The target is a nucleotidyltransferase domain-containing protein.

Target sequence: MRRLLEAVGKEYRLEKAILFGSRARGDHLKHSDVDLLLVSDDFTGIPFPDRPSKLYRYWEGGLPLEMLCYTVSEFGKKKKMIGLVQDAVQEGISLI

Starting nanobody, numbered sequentially along the chain: EVQLVESGGGLVQAGGSLRLSCVASGIDVDDSNIAWYRQPPGNERDWVATIEDDRIIYADSVKGRFTVSRDNAKNTLYLQMNSLEPEDTATYYCWDSLDDIWGQGTLVTVSS

The predicted pose of the binder on its target:
Amino acid sequence: MRRLLEAVGKEYRLEKAILFGSRARGDHLKHSDVDLLLVSDDFTGIPFPDRPSKLYRYWEGGLPLEMLCYTVSEFGKKKKMIGLVQDAVQEGISLI
Amino acid sequence: EVQLVESGGGLVQAGGSLRLSCVASGIDVDDSNIAWYRQPPGNERDWVATIEDDRIIYADSVKGRFTVSRDNAKNTLYLQMNSLEPEDTATYYCWDSLDDIWGQGTLVTVSS
Repeated sequence: MRRLLEAVGKEYRLEKAILFGSRARGDHLKHSDVDLLLVSDDFTGIPFPDRPSKLYRYWEGGLPLEMLCYTVSEFGKKKKMIGLVQDAVQEGISLI
Repeated sequence: EVQLVESGGGLVQAGGSLRLSCVASGIDVDDSNIAWYRQPPGNERDWVATIEDDRIIYADSVKGRFTVSRDNAKNTLYLQMNSLEPEDTATYYCWDSLDDIWGQGTLVTVSS
């Protein structure tokens, strides 16, 4: 995890990095996905589904990684809506 | 349901101007994050401009030539394109980033 965030942080100015899902709640299985939410205005100009694809090259973990990548404005709006972003804010673990 | 409909495309001479419209339904443009993209023939989509929280951000390639504006009464975004060049030839799309919804696109052809 730290290596991923360090590599991403060299290319993207991260405002937030939040671990969420079962690993943040502590009810995960040994092989459960790693769920990560990233916030940066450097995602501007990248369509939402394309944002995580270039970051996966920095993931050296043996587990599946799921990344949600938002600009600051998108995160601010999505956290007020029922869904994964709101859950991440309420239950997640800040990594930075 | 969210829909975006682009219009205003056409054929224009180099150095000319054109204004595109993106009409939204199912969302309010004043509380949305919407971007303009373009796809030149045979190429990938290129980012053009984004409007979010009353910020307007432009790609370097269009800065100073293109202007985004908003008409909340018509629930419409505009892209004013000035000093057009043949390299601006593309299908132009608006995109709602919060819902990940694209319009159908409008074709702009800039001839020399």

Every structure here is computed, and every verdict on binding comes from assessing those predicted interfaces, not from measurement.

What does Arg55Asn/Ser97Asn/Asp100Tyr do to the starting design?

Result: The nanobody is predicted to bind far more weakly, with no reliable pose. Originally, Arg55 in CDR2 forms a salt bridge with the target's Asp41. In CDR3, Ser97 hydrogen-bonds to the target's Glu74, while Asp100 grazes its Phe48 and Pro49. Neutral Asn55 cannot supply the salt bridge, though any of the substitutions could be responsible. The start remains the incumbent, the best design so far, on which each round builds.

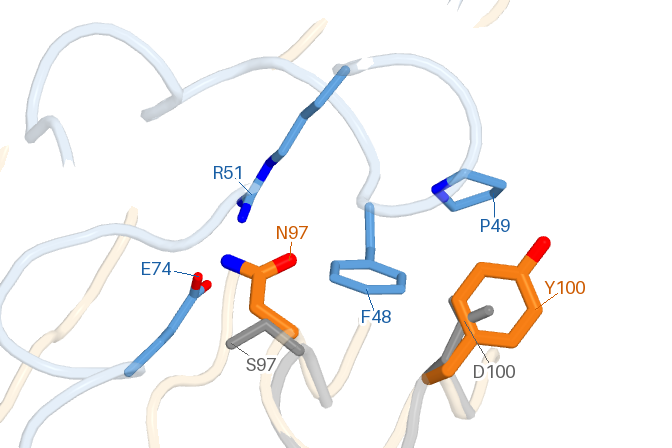
Asp100Tyr and Ser97Asn overlaid on the starting pose near the target's Phe48, Pro49, Arg51 and Glu74, with old side chains gray, new ones orange and target residues blue. Dashes in these pictures mark polar contacts in a single prediction; the text counts only contacts that most of the models share.

How does Asp31Ser/Ser97Asp/Asp100Gly fare?

Result: The predicted effect is strongly negative, and the pose is uncertain. Asp31 in CDR1 only brushes the target's Lys77, and Asp100 is similarly peripheral. Ser97Asp is a plausible culprit, since it would put a negative charge beside the target's negative Glu74.

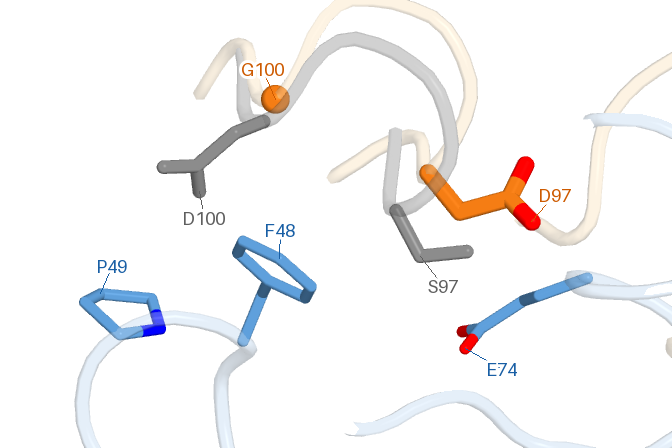
Ser97Asp and Asp100Gly overlaid on the starting pose near the target's Phe48, Pro49 and Glu74.

What happens with Ser32Ala/Ile34Leu/Asp99Asn?

Result: This set is predicted to be beneficial and becomes the incumbent. In CDR1, position 32 grazes the target's Lys77 both before and after. Neither its neighbor at 34 nor position 99 in CDR3 makes steady contact. The gains appear elsewhere: the backbone of Asp31 hydrogen-bonds to the target's Lys77, while Thr50 and Arg55 settle against the target's Thr44 and Asp41, respectively. The loops may sit better, but no single substitution can be credited.

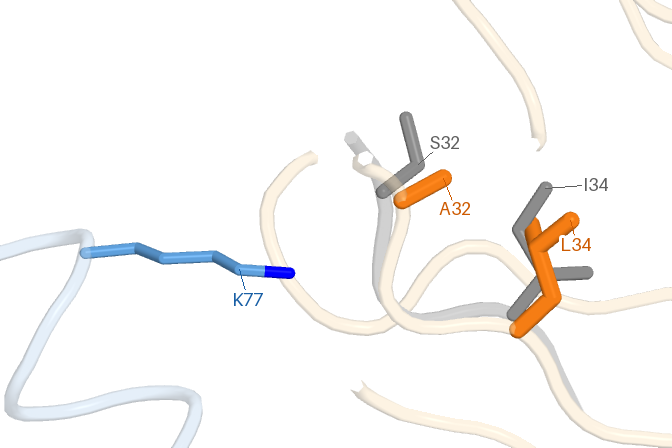
Ser32Ala and Ile34Leu with the target's Lys77.

What is the effect of Asp53Gln/Trp95Ile/Asp100Phe?

Result: These substitutions are predicted to weaken binding sharply, leaving no dependable pose. In the incumbent, Asp53 in CDR2 hydrogen-bonds to the target's Ser73 and pairs with its Lys77. Trp95 in CDR3 rests on the target's Pro47 and Phe48, with Asp100 just reaching Pro49. Removing both a charge and a broad ring may undermine separate patches at once.

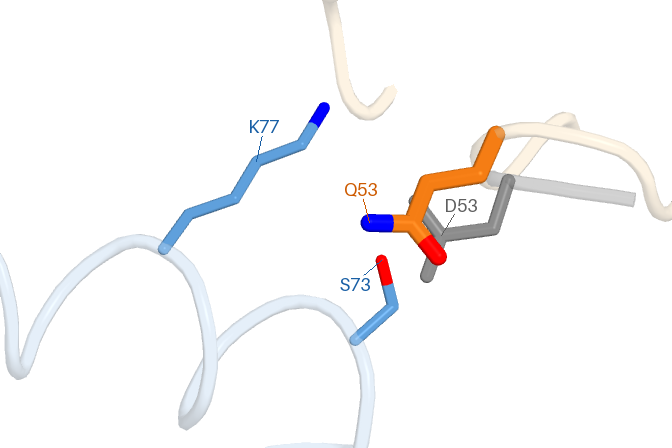
Asp53Gln with the target's Ser73 and Lys77.

Where does Asp31Asn/Arg55Lys/Ser97Trp lead?

Result: It is predicted to be strongly deleterious, and the complex cannot be modelled with confidence. Asn31 gives up the charge that now pairs Asp31 with the target's Lys77. Lys55 stays positive but lacks the branched tip of arginine, which engages the target's Asp41 and Thr44. Tryptophan may also be too large for the place Ser97 occupies beside the target's Glu74.

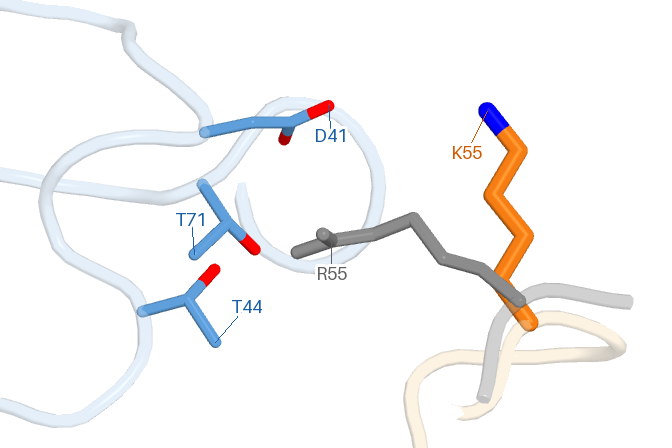
Arg55Lys overlaid on the incumbent's pose near the target's Asp41, Thr44 and Thr71.

What does Asp53Phe do on its own?

Result: Much weaker binding is predicted. Asp53's hydrogen bond to the target's Ser73 and salt bridge to its Lys77 both vanish, and Phe53 finds no steady contact in return. Framework residue Tyr37 also loses its hydrogen bond to the backbone of the target's Gly45. This site appears to need the polar, negative group that a phenyl ring cannot offer.

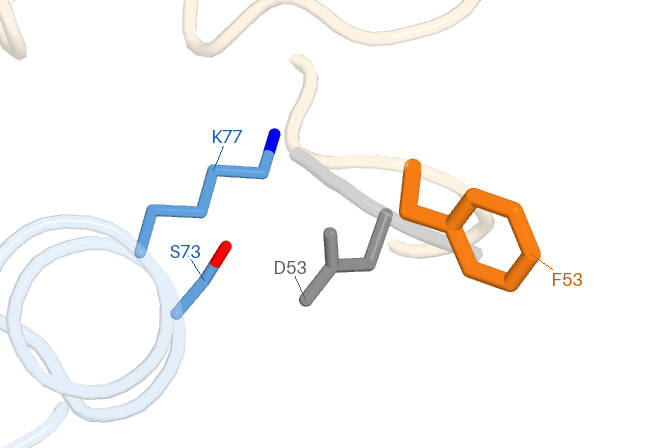
Asp53Phe with the target's Ser73 and Lys77.

How does the nanobody respond to Ala32Gly/Asp53Tyr/Leu98Tyr?

Result: The predicted effect is large and negative, with no trustworthy pose. Asp53 again gives way to an aromatic ring, which may be explanation enough. In addition, Gly32 could loosen CDR1, and tyrosine may not fit where Leu98 in CDR3 lies against the target's Glu74, Lys77 and Lys78.

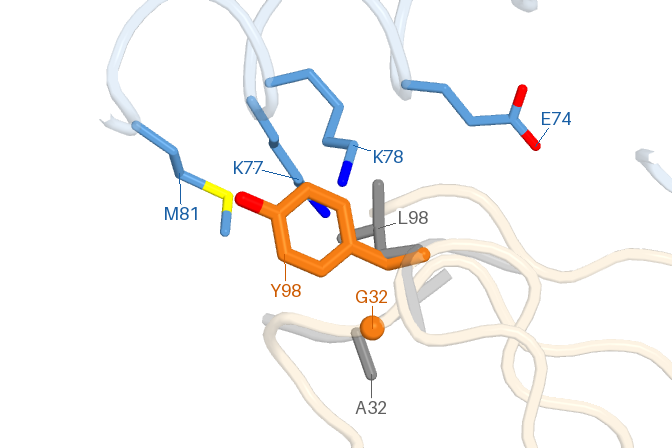
Leu98Tyr and Ala32Gly overlaid on the incumbent's pose near the target's Glu74, Lys77, Lys78 and Met81.

What comes of Asp28Thr/Asp54Glu?

Result: The pair is predicted to strengthen binding and is carried forward. Thr28 removes a negative charge from CDR1, and Glu54 lengthens an acidic side chain in CDR2. Neither position steadily touches the target before or after, so the contacts do not explain the gain.

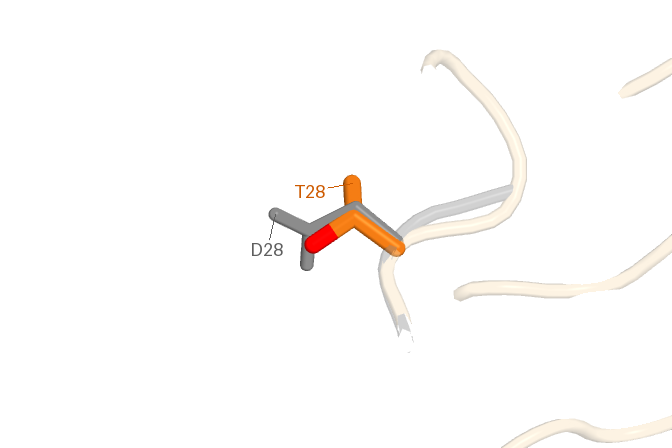
Asp28Thr, with no target residue close enough to draw.

How does Asp30Gly/Glu54Asp/Ile57Thr compare with the incumbent?

Result: It is predicted to bind more weakly and is set aside. Position 30 in CDR1 and position 54, now back to aspartate, remain out of contact. Thr57 in CDR2 gains a glancing touch on the target's Thr44, but Leu98 no longer rests against the target's Lys78. That distant loss suggests a small shift in how the nanobody sits.

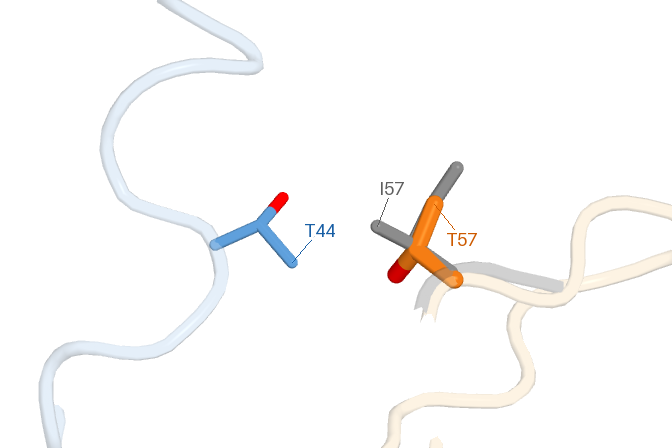
Ile57Thr with the target's Thr44.

What follows from Thr50Asp/Arg55Tyr?

Result: The pair is predicted to be highly deleterious, and no convincing pose emerges. Both CDR2 residues lie against the target's Thr44 in the incumbent, where Arg55 also hydrogen-bonds to Thr44 and contacts the target's Asp41. Adding a negative charge while removing a positive one probably suits this acidic neighborhood poorly.

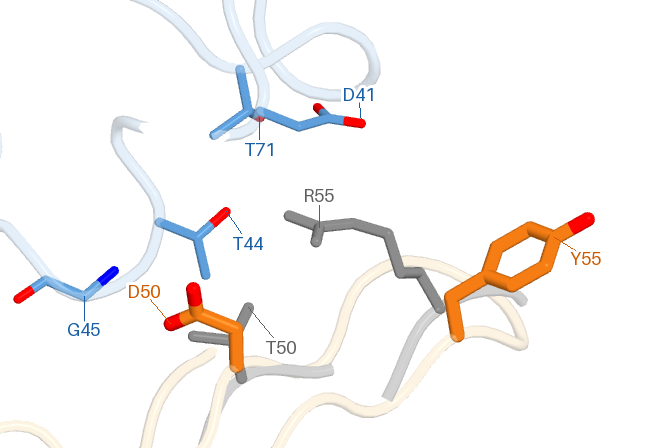
Arg55Tyr and Thr50Asp overlaid on the incumbent's pose near the target's Asp41, Thr44, Gly45 and Thr71.

What does Asn33Leu/Leu98Trp bring?

Result: Predicted binding weakens greatly, and the placement of the nanobody is unresolved. Asn33 in CDR1 hydrogen-bonds to the target's Ser73 and Lys77, which a leucine side chain cannot do. Leu98 nestles against the same helix and bonds through its backbone to the target's Lys78, an arrangement that tryptophan may crowd.

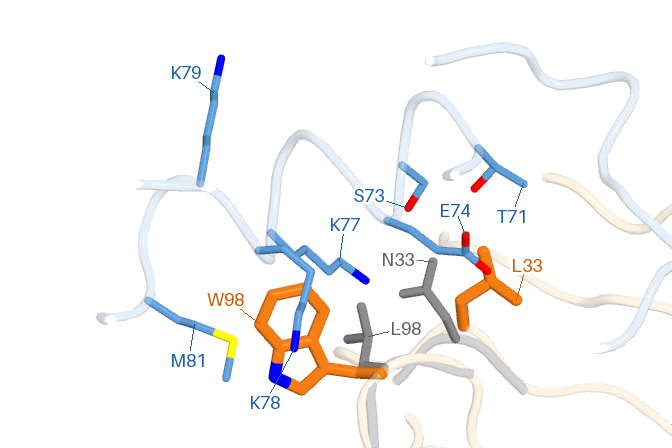
Leu98Trp and Asn33Leu overlaid on the incumbent's pose near the target's Thr71, Ser73, Glu74, Lys77 and Lys78.

What about Asp30Gly alone?

Result: It is predicted to be neutral, and the incumbent stays. Neither side chain at this CDR1 position makes steady contact with the target. The earlier setback with Asp30Gly/Glu54Asp/Ile57Thr therefore more likely comes from the other substitutions, or from the combination.

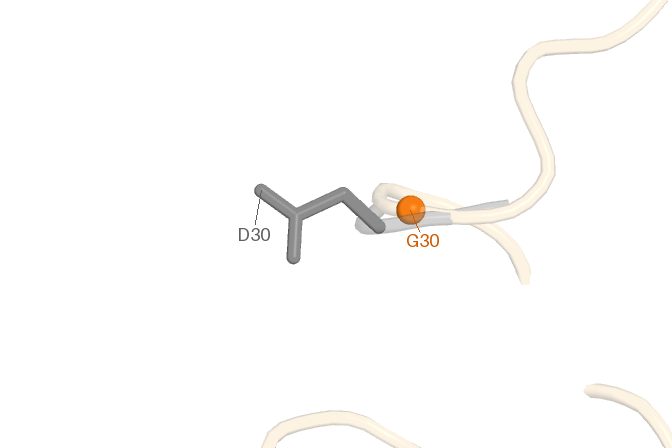
Asp30Gly, with no target residue close enough to draw.

How does Asp53Asn/Arg55Ser/Leu98Tyr perform?

Result: This variant is predicted to bind much more weakly and has no reliable pose. Asn53 keeps the shape of aspartate but not its charge for the target's Lys77. Ser55 is probably too short to span the target's Asp41 and Thr44, and Tyr98 adds bulk against the helix. Their individual costs cannot be separated.

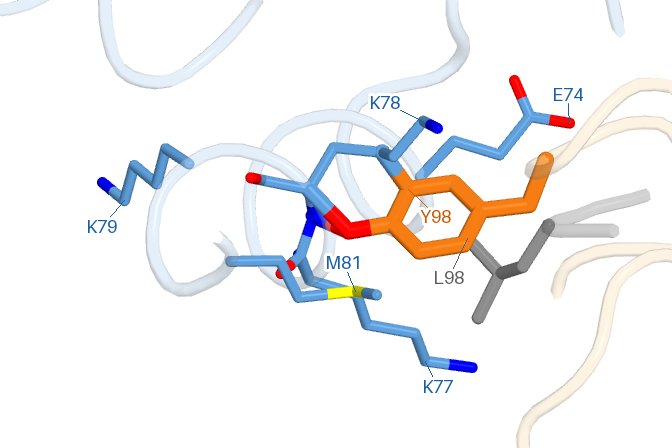
Leu98Tyr with the target's Glu74, Lys77, Lys78, Lys79 and Met81.

What happens to binding with Ser97Arg/Leu98Ile?

Result: The predicted effect is severely negative, leaving the pose in doubt. Arginine might seem a natural partner for the target's Glu74, but Ser97 already bonds to it with a far smaller side chain. Isoleucine branches closer to the backbone than Leu98 and could disturb its fit against the target's Glu74, Lys77 and Lys78. Shape may matter more than charge here.

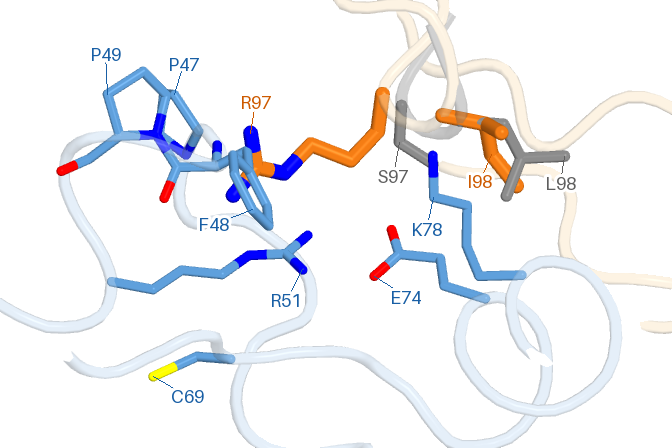
Leu98Ile and Ser97Arg overlaid on the incumbent's pose near target residues including Phe48, Arg51, Glu74 and Lys78.

What is the outcome of Thr28Asp/Arg55Lys?

Result: The pair is predicted to weaken binding. Lys55 forms a salt bridge with the target's Asp41, but loses arginine's packing there and on the target's Thr44, along with the hydrogen bond to Thr44. Positive charge alone may be insufficient, although restoring Asp28, still out of contact, could also contribute.

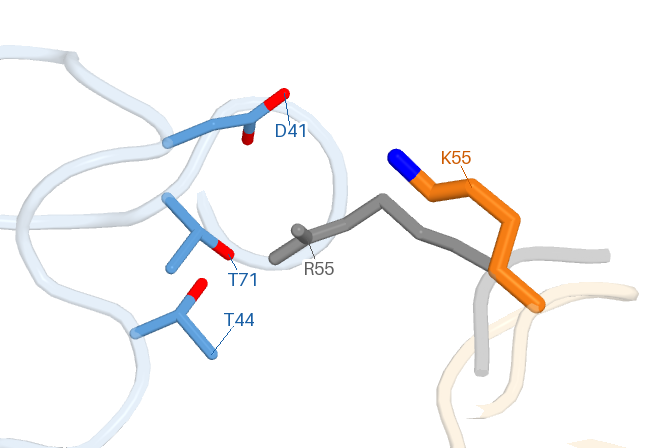
Arg55Lys with the target's Asp41, Thr44 and Thr71.

What does Glu52Ile change?

Result: It is predicted to be strongly deleterious, and no confident model of the complex remains. Glu52 in CDR2 sits near the target's Asp41 and Glu74, an apparent clash of like charges. Yet it also hydrogen-bonds to the target's Thr71 and lies against Thr71 and Ser73. That polar fit seems to outweigh any relief from repulsion that isoleucine offers.

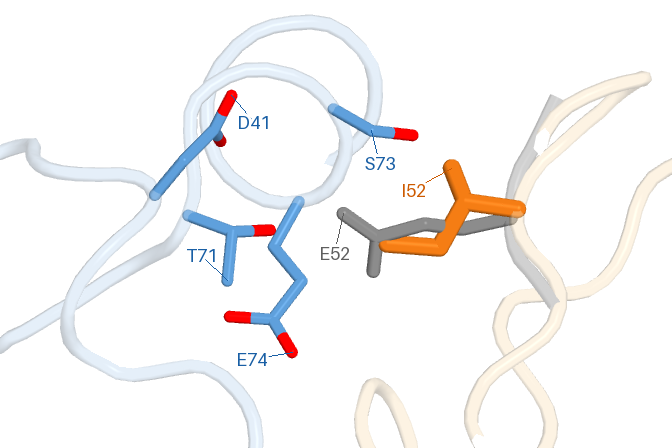
Glu52Ile overlaid on the incumbent's pose near the target's Asp41, Thr71, Ser73 and Glu74.

How does Trp95Tyr play out?

Result: The nanobody is predicted to bind more tightly, making this the new incumbent. Tyr95 keeps a ring on the target's Pro47 and trades packing on Phe48 for a hydrogen bond to that residue's backbone. Elsewhere, Tyr37 settles onto the target's Gly45, and Arg55 gains a hydrogen bond to the backbone of the target's Asp41. A smaller ring tipped with a hydroxyl appears to suit this patch better.

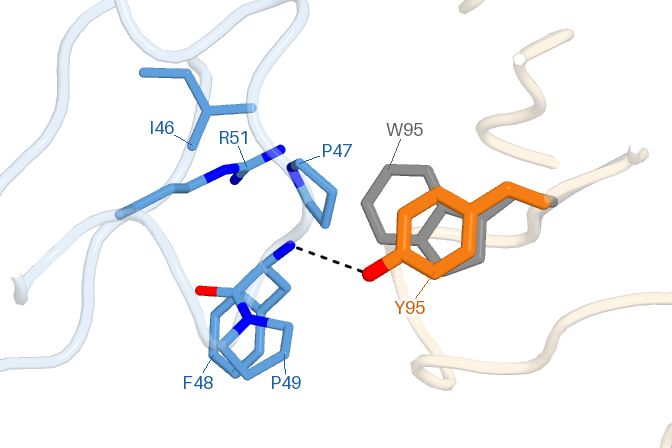
Trp95Tyr with the target's Ile46, Pro47, Phe48, Pro49 and Arg51.

What does Arg55Thr/Ser97Val do?

Result: A large negative effect on binding is predicted. Thr55 retains none of arginine's contacts with the target's Asp41 and Thr44, and Val97 touches the target's Glu74 without the hydrogen bond that serine provides. Asn33 slips off the same glutamate, and Leu98 loses its backbone bond to the target's Lys78. Tyr37 regains its bond to the backbone of the target's Gly45, which evidently does not compensate.

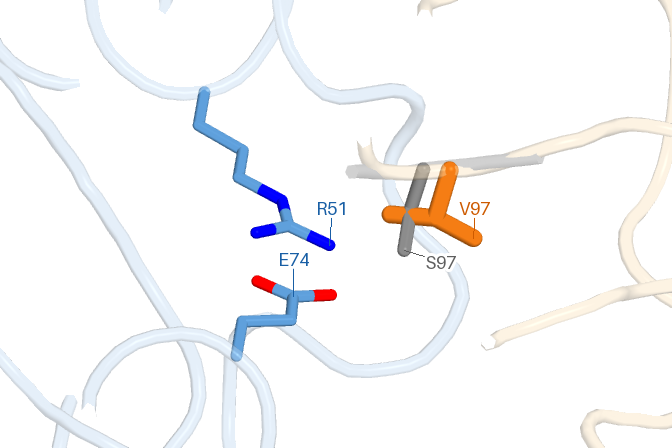
Ser97Val with the target's Arg51 and Glu74.

The best design overall carries Asp28Thr/Ser32Ala/Ile34Leu/Asp54Glu/Trp95Tyr/Asp99Asn. It is predicted to bind far more tightly than the start, with a confidently modelled interface.

Final sequence: EVQLVESGGGLVQAGGSLRLSCVASGITVDDANLAWYRQPPGNERDWVATIEDERIIYADSVKGRFTVSRDNAKNTLYLQMNSLEPEDTATYYCYDSLNDIWGQGTLVTVSS

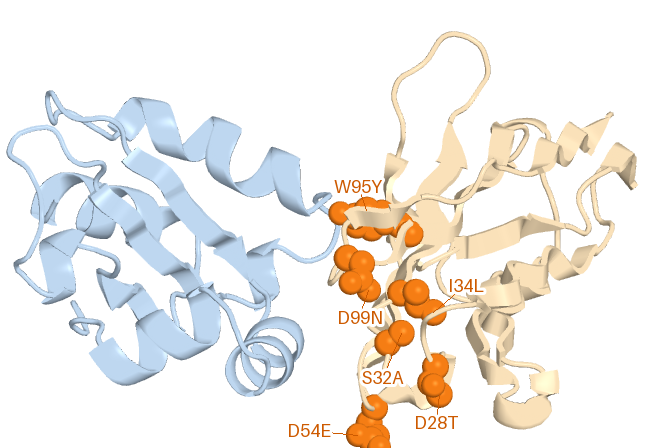
The final complex, with the target pale blue, the nanobody pale orange and side chains that differ from the start as orange spheres.

Against the target's helix bearing Ser73, Glu74, Lys77 and Lys78, the predictions favor compact, mostly polar side chains. These are the nanobody's Asp53 for the salt bridge, Asn33 and Ser97 for hydrogen bonds, and Leu98 for packing, with Glu52 reaching the target's adjacent Thr71. At the target's Asp41 and Thr44, they favor the long, multiply bonding Arg55, supported by Thr50. The target's stretch from Thr44 to Phe48 takes aromatic rings: framework residues Tyr37, Trp47 and Trp102, which are never varied, and Tyr95, whose hydroxyl can bond to backbone.

The clearest things to avoid are hydrophobic replacements for the nanobody's Glu52 and Asp53. Replacing Arg55 or Ser97, or enlarging Leu98, also looks unfavorable, though that evidence comes only from combined substitutions. The predictions favor keeping this polar network intact, using tyrosine at 95, and exploring modest changes at loop positions just outside the interface.